Reading a ferredoxin minibinder, edit by edit

The target is a bacterial ferredoxin: MPRLEVEGAGVFDVEEGKRLVLAIEEDAGVDILHRCGSYAKCTTCRVEFLEGEPEKMTKAELEVLKKRNLLGQVRLSCQVLCDHDMKVRVLMTVSSTGLDGPGPKPKPEITPEPEWVEKPGS

The starting design is a 71-residue minibinder: DNPRSERERLIYEVIMDGIEDILEDVEEEGNPADVEEAYAYREQAKELLKEGKFKEAARVFDRMMRRFVMR

The site on the target is mostly loops. One stretch runs from Arg35 to Arg46, another region spans Met92 to Lys107, and a nearby helix supplies Lys67 and Arg68. The binder meets this surface with its first and third helices and its tail. Every structure and binding outcome here comes from computation, with no experiment behind it. Each step edits the working design, meaning the best design so far.

How is predicted binding affected by Asp62Lys? Negatively. Asp62, on the binder's third helix, forms a salt bridge with target Arg35. The lysine variant cannot be placed reliably on the target, so its contacts are unknown, but trading an attraction for like charges is a plausible cause. Asp62 stays.

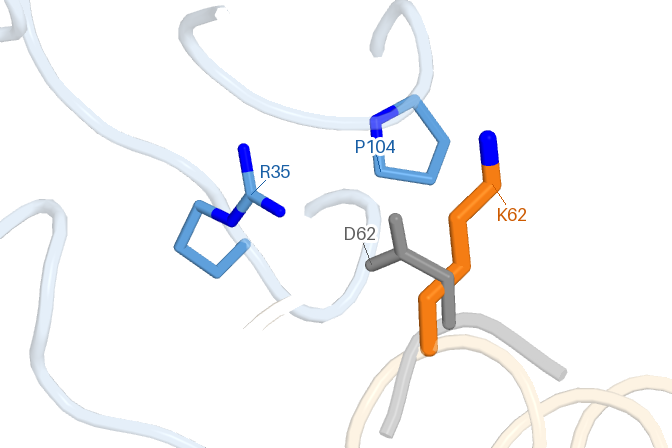
Asp62Lys with target Arg35 and Pro104, showing the old side chain in gray, the new one in orange and target residues in blue. Throughout, dashed lines are the polar contacts of just the one model drawn; the description keeps to bonds found in a majority of the models.

If we swap in Glu24Gln, does the modelled binder hold on any differently? Not really. Glu24, on the first helix, pairs with the positive charge of target Lys67, which the neutral glutamine only grazes. That salt bridge appears dispensable, but with nothing gained, Glu24 remains.

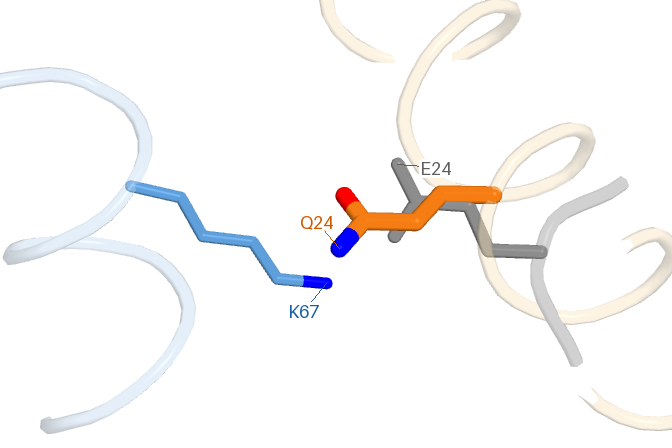
Glu24Gln with target Lys67.

Suppose you are thinking of ordering Lys55Asn: should you expect better or worse binding? Better. Lys55, on the third helix, rests against target Leu99 and Asp100. Asparagine keeps those contacts and adds a hydrogen bond to the Asp100 backbone, which its short amide seems well placed to reach. Asn55 joins the working design.

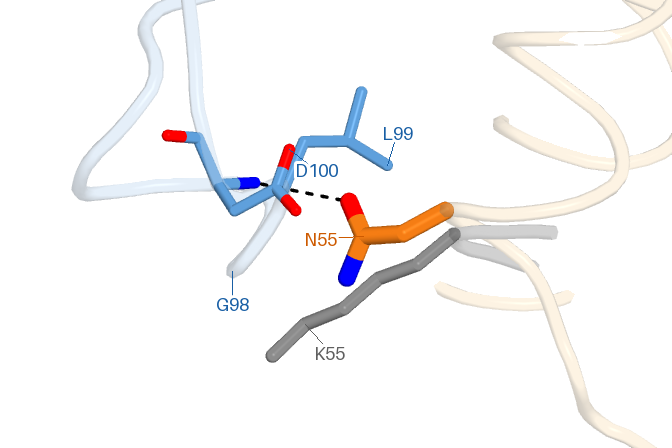
Lys55Asn with target Gly98, Leu99 and Asp100.

What does Asn55Tyr do to predicted binding? It lowers it. Tyrosine still touches target Asp100 but gives up the backbone hydrogen bond and the contact with target Leu99, which binder Ile11 now meets. A bulky ring probably cannot reproduce the small amide's fit, so Asn55 is kept.

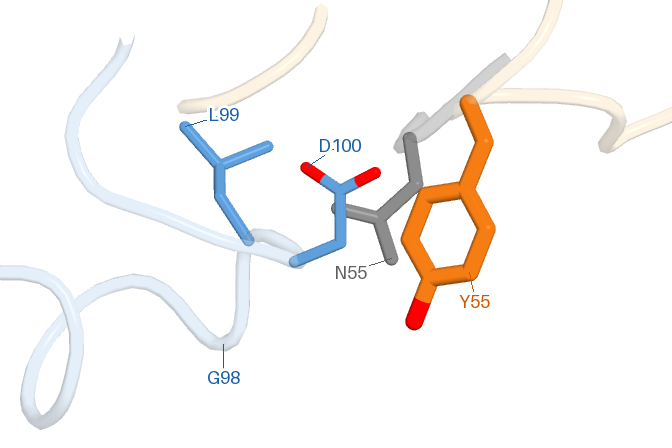
Asn55Tyr with target Gly98, Leu99 and Asp100.

With Ile15Phe in place, does the predicted hold change? Yes, it improves. Ile15, on the first helix, has no consistent partner on the target, whereas phenylalanine reaches target Arg35. Aromatic rings sit favorably against arginine's flat, charged end, which may account for the gain. Phe15 is carried forward.

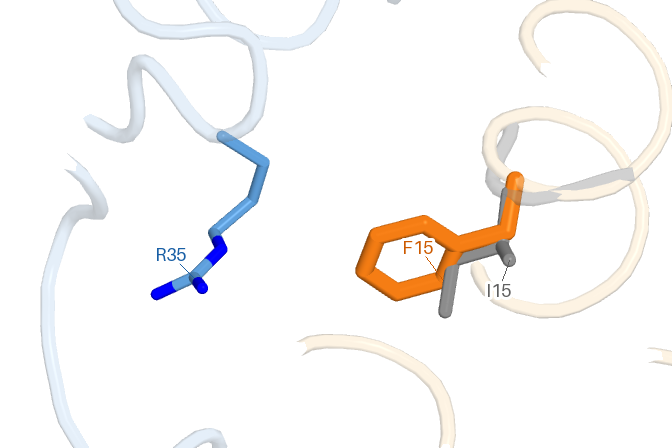
Ile15Phe with target Arg35.

Would you expect Met65Tyr to bind better or worse than the working design? The prediction is far worse. Met65, on the third helix, lies against target Cys36, Tyr39 and Lys41. Tyrosine trades Tyr39 for target Cys42 and hydrogen bonds to its backbone. Elsewhere, binder Asn55 and Ala58 gain hydrogen bonds, while binder Asp17, Phe61 and Asp62 lose contacts. Such scattered changes suggest that the rigid ring shifts how the binder sits. Met65 stays.

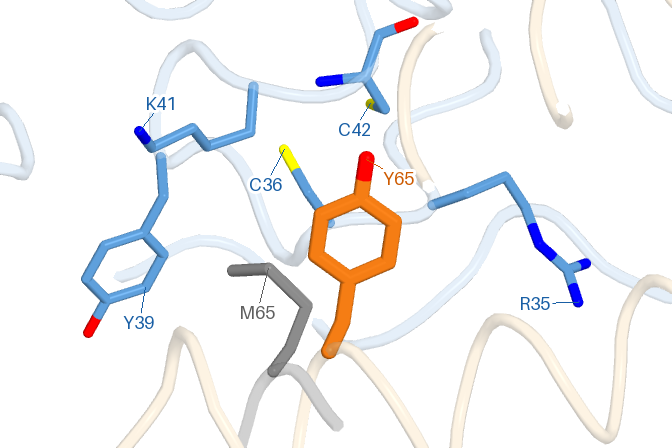
Met65Tyr with target Arg35, Cys36, Tyr39, Lys41 and Cys42.

How is computed binding affected by Met65Ile? It isn't, really. Isoleucine touches only target Cys36, letting go of Tyr39 and Lys41. Meanwhile binder Arg7 gains a hydrogen bond to the backbone of target Ser96, and binder Asp62 leaves target Pro104. Since losing Tyr39 is tolerated here, the trouble in the previous step is more likely bulk. The working design keeps methionine.

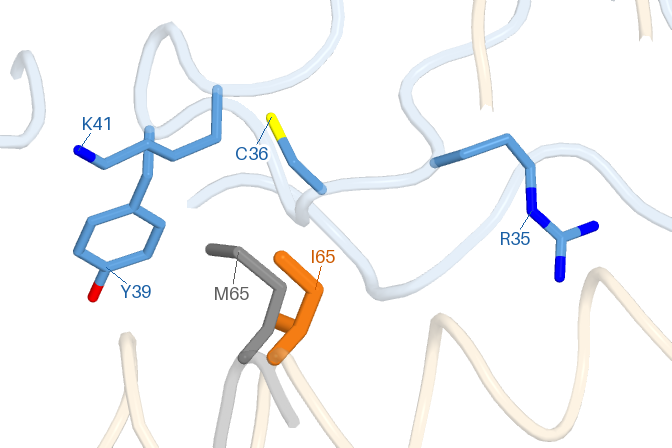
Met65Ile with target Arg35, Cys36, Tyr39 and Lys41.

If we swap in Val14Met, is the predicted grip any different? Yes, it loosens. Val14, on the first helix, contacts target Thr44 and Met92, and methionine retains only Thr44. The longer side chain appears to give up a contact and offer nothing in return, so the edit is dropped.

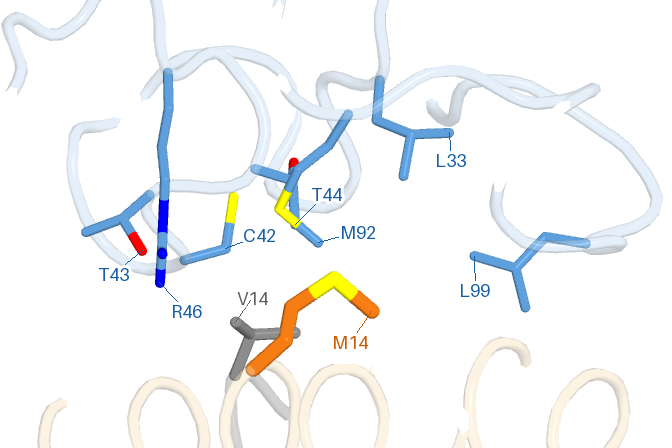
Val14Met with target Leu33, Cys42, Thr43, Thr44, Arg46, Met92 and Leu99.

If you ordered Gly18Gln, should you expect stronger or weaker binding? Much weaker. Gly18, on the first helix, only brushes target Lys41 and Arg68. Glutamine reaches target Cys42, but binder Met65 parts from target Tyr39 and Lys41, and binder Asp62 from target Pro104. A long side chain here may push the third helix out of position. The edit is not kept.

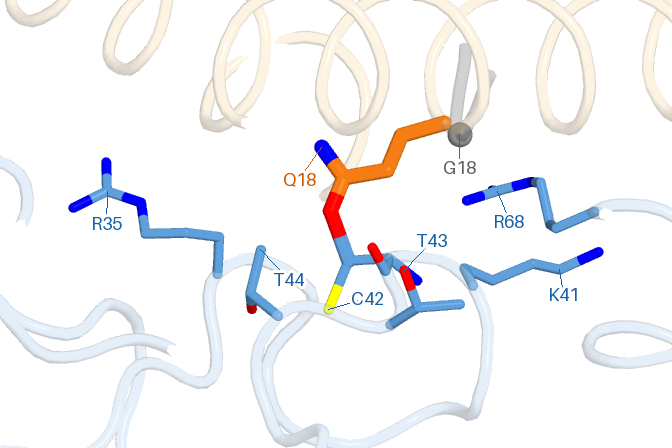
Gly18Gln with target Arg35, Lys41, Cys42, Thr43, Thr44 and Arg68.

How does predicted binding respond to Asn55Gln? It falls. Glutamine still touches target Asp100, but loses Leu99 and moves its hydrogen bond to the backbone of target Gly98. Farther away, binder Arg7 gains a hydrogen bond while binder Asp17 and Asp62 lose contacts. The amide is the same and only one carbon farther out, so reach seems to matter. Asn55 stays.

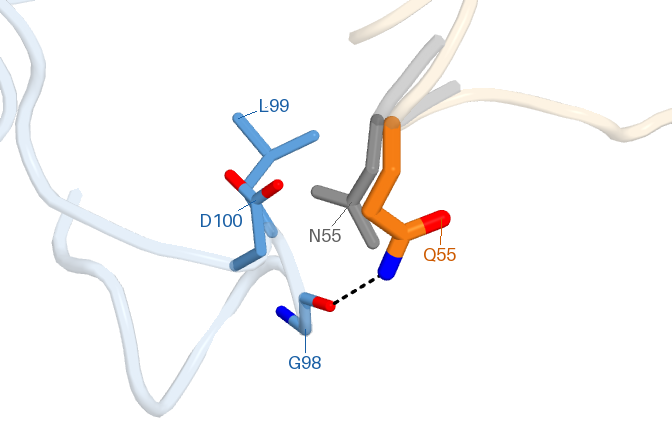
Asn55Gln with target Gly98, Leu99 and Asp100.

Does the modelled binder hold on differently with Val14Glu? Yes, it holds on better. Glutamate keeps valine's contact with target Thr44, hydrogen bonds to both the side chain and backbone of target Thr43, and forms a salt bridge with target Arg46. Like methionine, it loses target Met92, and binder Asp17 and Phe61 also give up contacts. The new polar bonds probably repay those losses, as a carboxylate suits the hydroxyl, backbone and positive charge gathered here. Glu14 enters the working design.

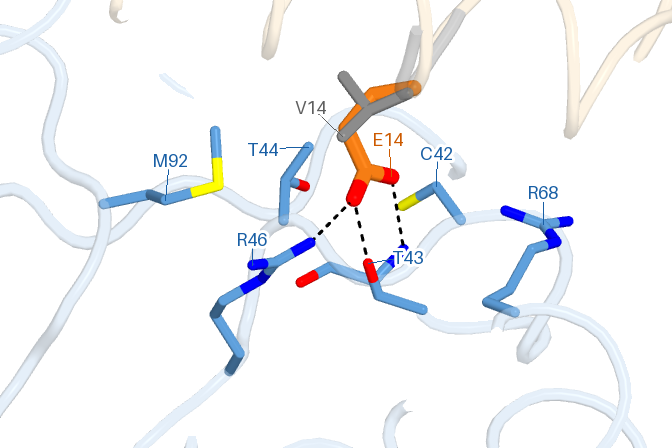
Val14Glu with target Cys42, Thr43, Thr44, Arg46, Arg68 and Met92.

Say you are considering Phe61Asp: is it predicted to bind better or worse? Far worse. Phe61, on the third helix, lies against target Arg35 and Cys36. Aspartate scarcely reaches Arg35, despite their opposite charges. Binder Met65 also loses target Tyr39 and Lys41, and extra contacts from binder Glu14 do not rescue the variant. The likely cost is replacing a broad packing surface with a small, poorly paired charge. Phe61 remains.

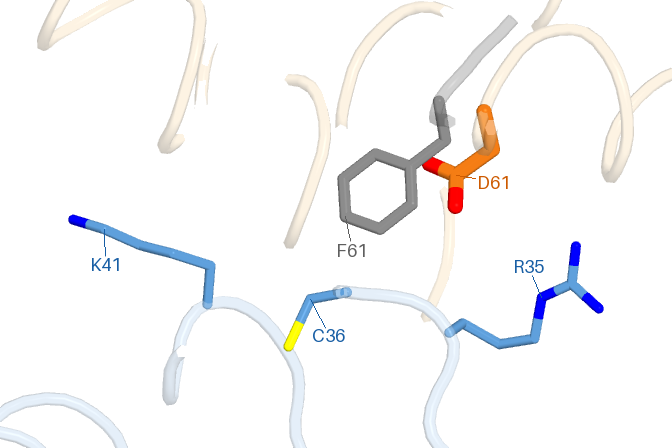
Phe61Asp with target Arg35, Cys36 and Lys41.

How is predicted binding affected by Gly18Thr/Met70Ile? Positively. Where glycine offers almost nothing, Thr18 nestles against target Lys41 and Cys42 and hydrogen bonds to the Lys41 backbone and to target Arg68. In the binder's tail, Ile70 keeps methionine's contacts with target Tyr39 and Pro104 and adds Gly37. Binder Glu14 gains a salt bridge with target Arg68, and binder Ala58 and Val69 add contacts, while Phe61, Asp62 and Met65 shed some. Compact threonine may fit where glutamine does not, but the edits arrive together, so neither can take the credit alone. Both are carried forward.

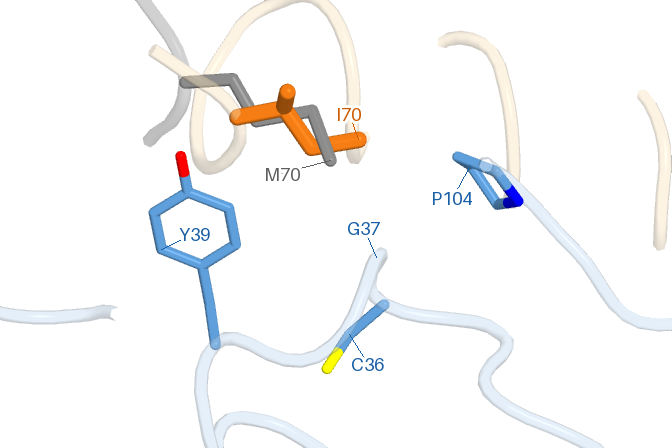
Met70Ile with target Cys36, Gly37, Tyr39 and Pro104.

If we swap in Phe61His, does the computed hold change? Not really. Histidine leans on target Arg35 as phenylalanine does, and binder Glu14 and Asp62 pick up contacts. Set beside the aspartate result, this suggests that a flat ring is what counts here. Phe61 is retained.

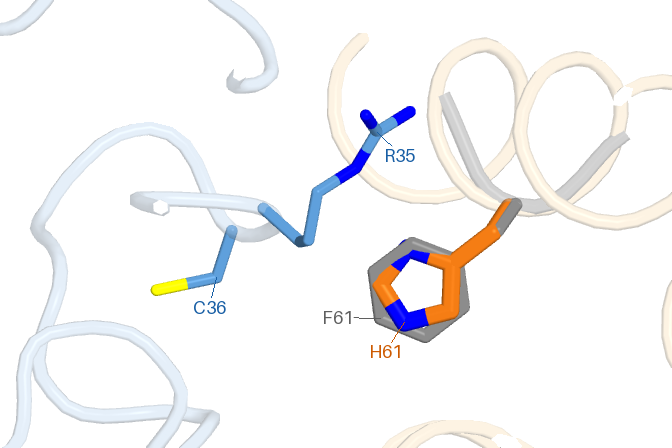
Phe61His with target Arg35 and Cys36.

Before ordering Asp17Leu/Arg66Tyr, should you expect better or worse binding? Neither; it is predicted to be about the same. On the first helix, Leu17 touches target Arg68 just as aspartate does. On the third, Tyr66 settles against target Pro104, which arginine only skims, and binder Asp62 regains contact there too. The added contact brings no clear benefit, and neither edit is kept.

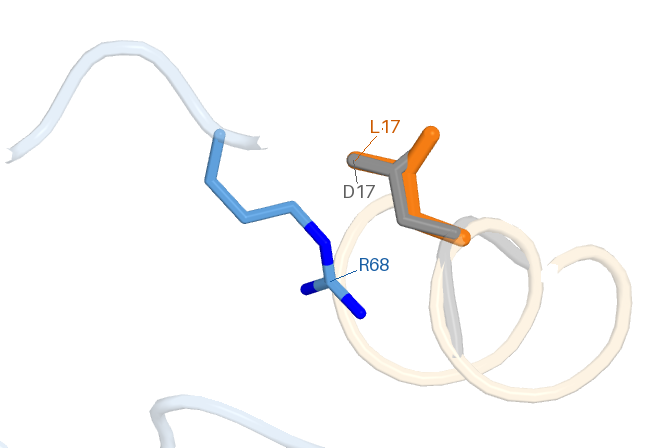
Asp17Leu with target Arg68.

What does Asp17Leu/Glu28Arg do to predicted binding? Very little. Leu17 again rests against target Arg68, while binder position 28, on the first helix, makes no lasting target contact as either residue. Both positions seem tolerant, though neither edit is tested alone. The working design is unchanged.

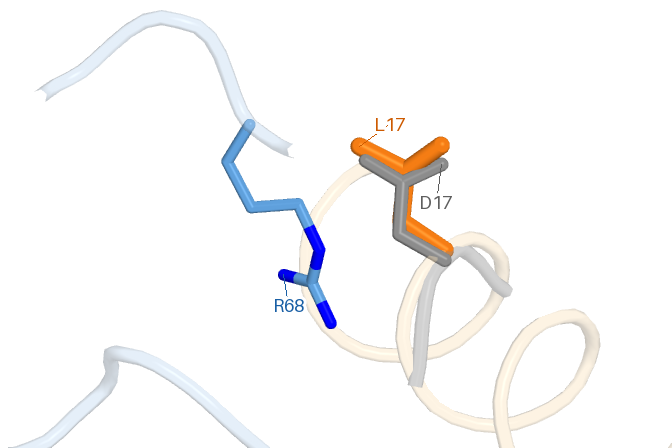
Asp17Leu, from the Asp17Leu/Glu28Arg pair, with target Arg68.

The best design overall carries Val14Glu/Ile15Phe/Gly18Thr/Lys55Asn/Met70Ile. It is predicted to bind far better than the start, and its interface is modelled with confidence.

Its sequence is: DNPRSERERLIYEEFMDTIEDILEDVEEEGNPADVEEAYAYREQAKELLKEGKFNEAARVFDRMMRRFVIR

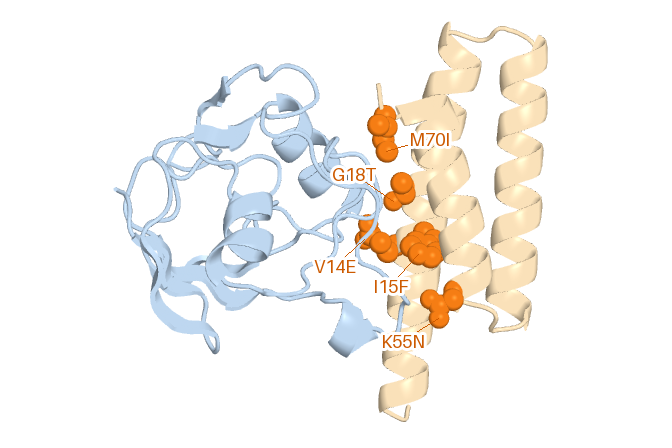
The final complex, with the target in pale blue, the binder in pale orange and side chains that differ from the start as orange spheres.

For this target, the predictions favor polar side chains of suitable length to bond with its loop backbones. That means glutamate at binder position 14, facing target Thr43, Arg46 and Arg68, and asparagine at 55, facing target Leu99 and Asp100. Binder Thr18 beside target Lys41 and binder Ile70 beside target Tyr39 are favored as a pair. Around target Arg35, the predictions prefer phenylalanine at 15, a ring at 61 (phenylalanine or histidine) and aspartate at 62. Methionine or isoleucine serves at 65, against target Cys36. Binder Asp21, Asp25 and Arg59 supply further salt bridges, though no step tests them.

The predictions argue against lysine at 62, aspartate at 61, tyrosine at 65, glutamine at 18, methionine at 14, and glutamine or tyrosine at 55. Several of these make new contacts and still fare worse, so each side chain is best judged by how it fits the whole interface.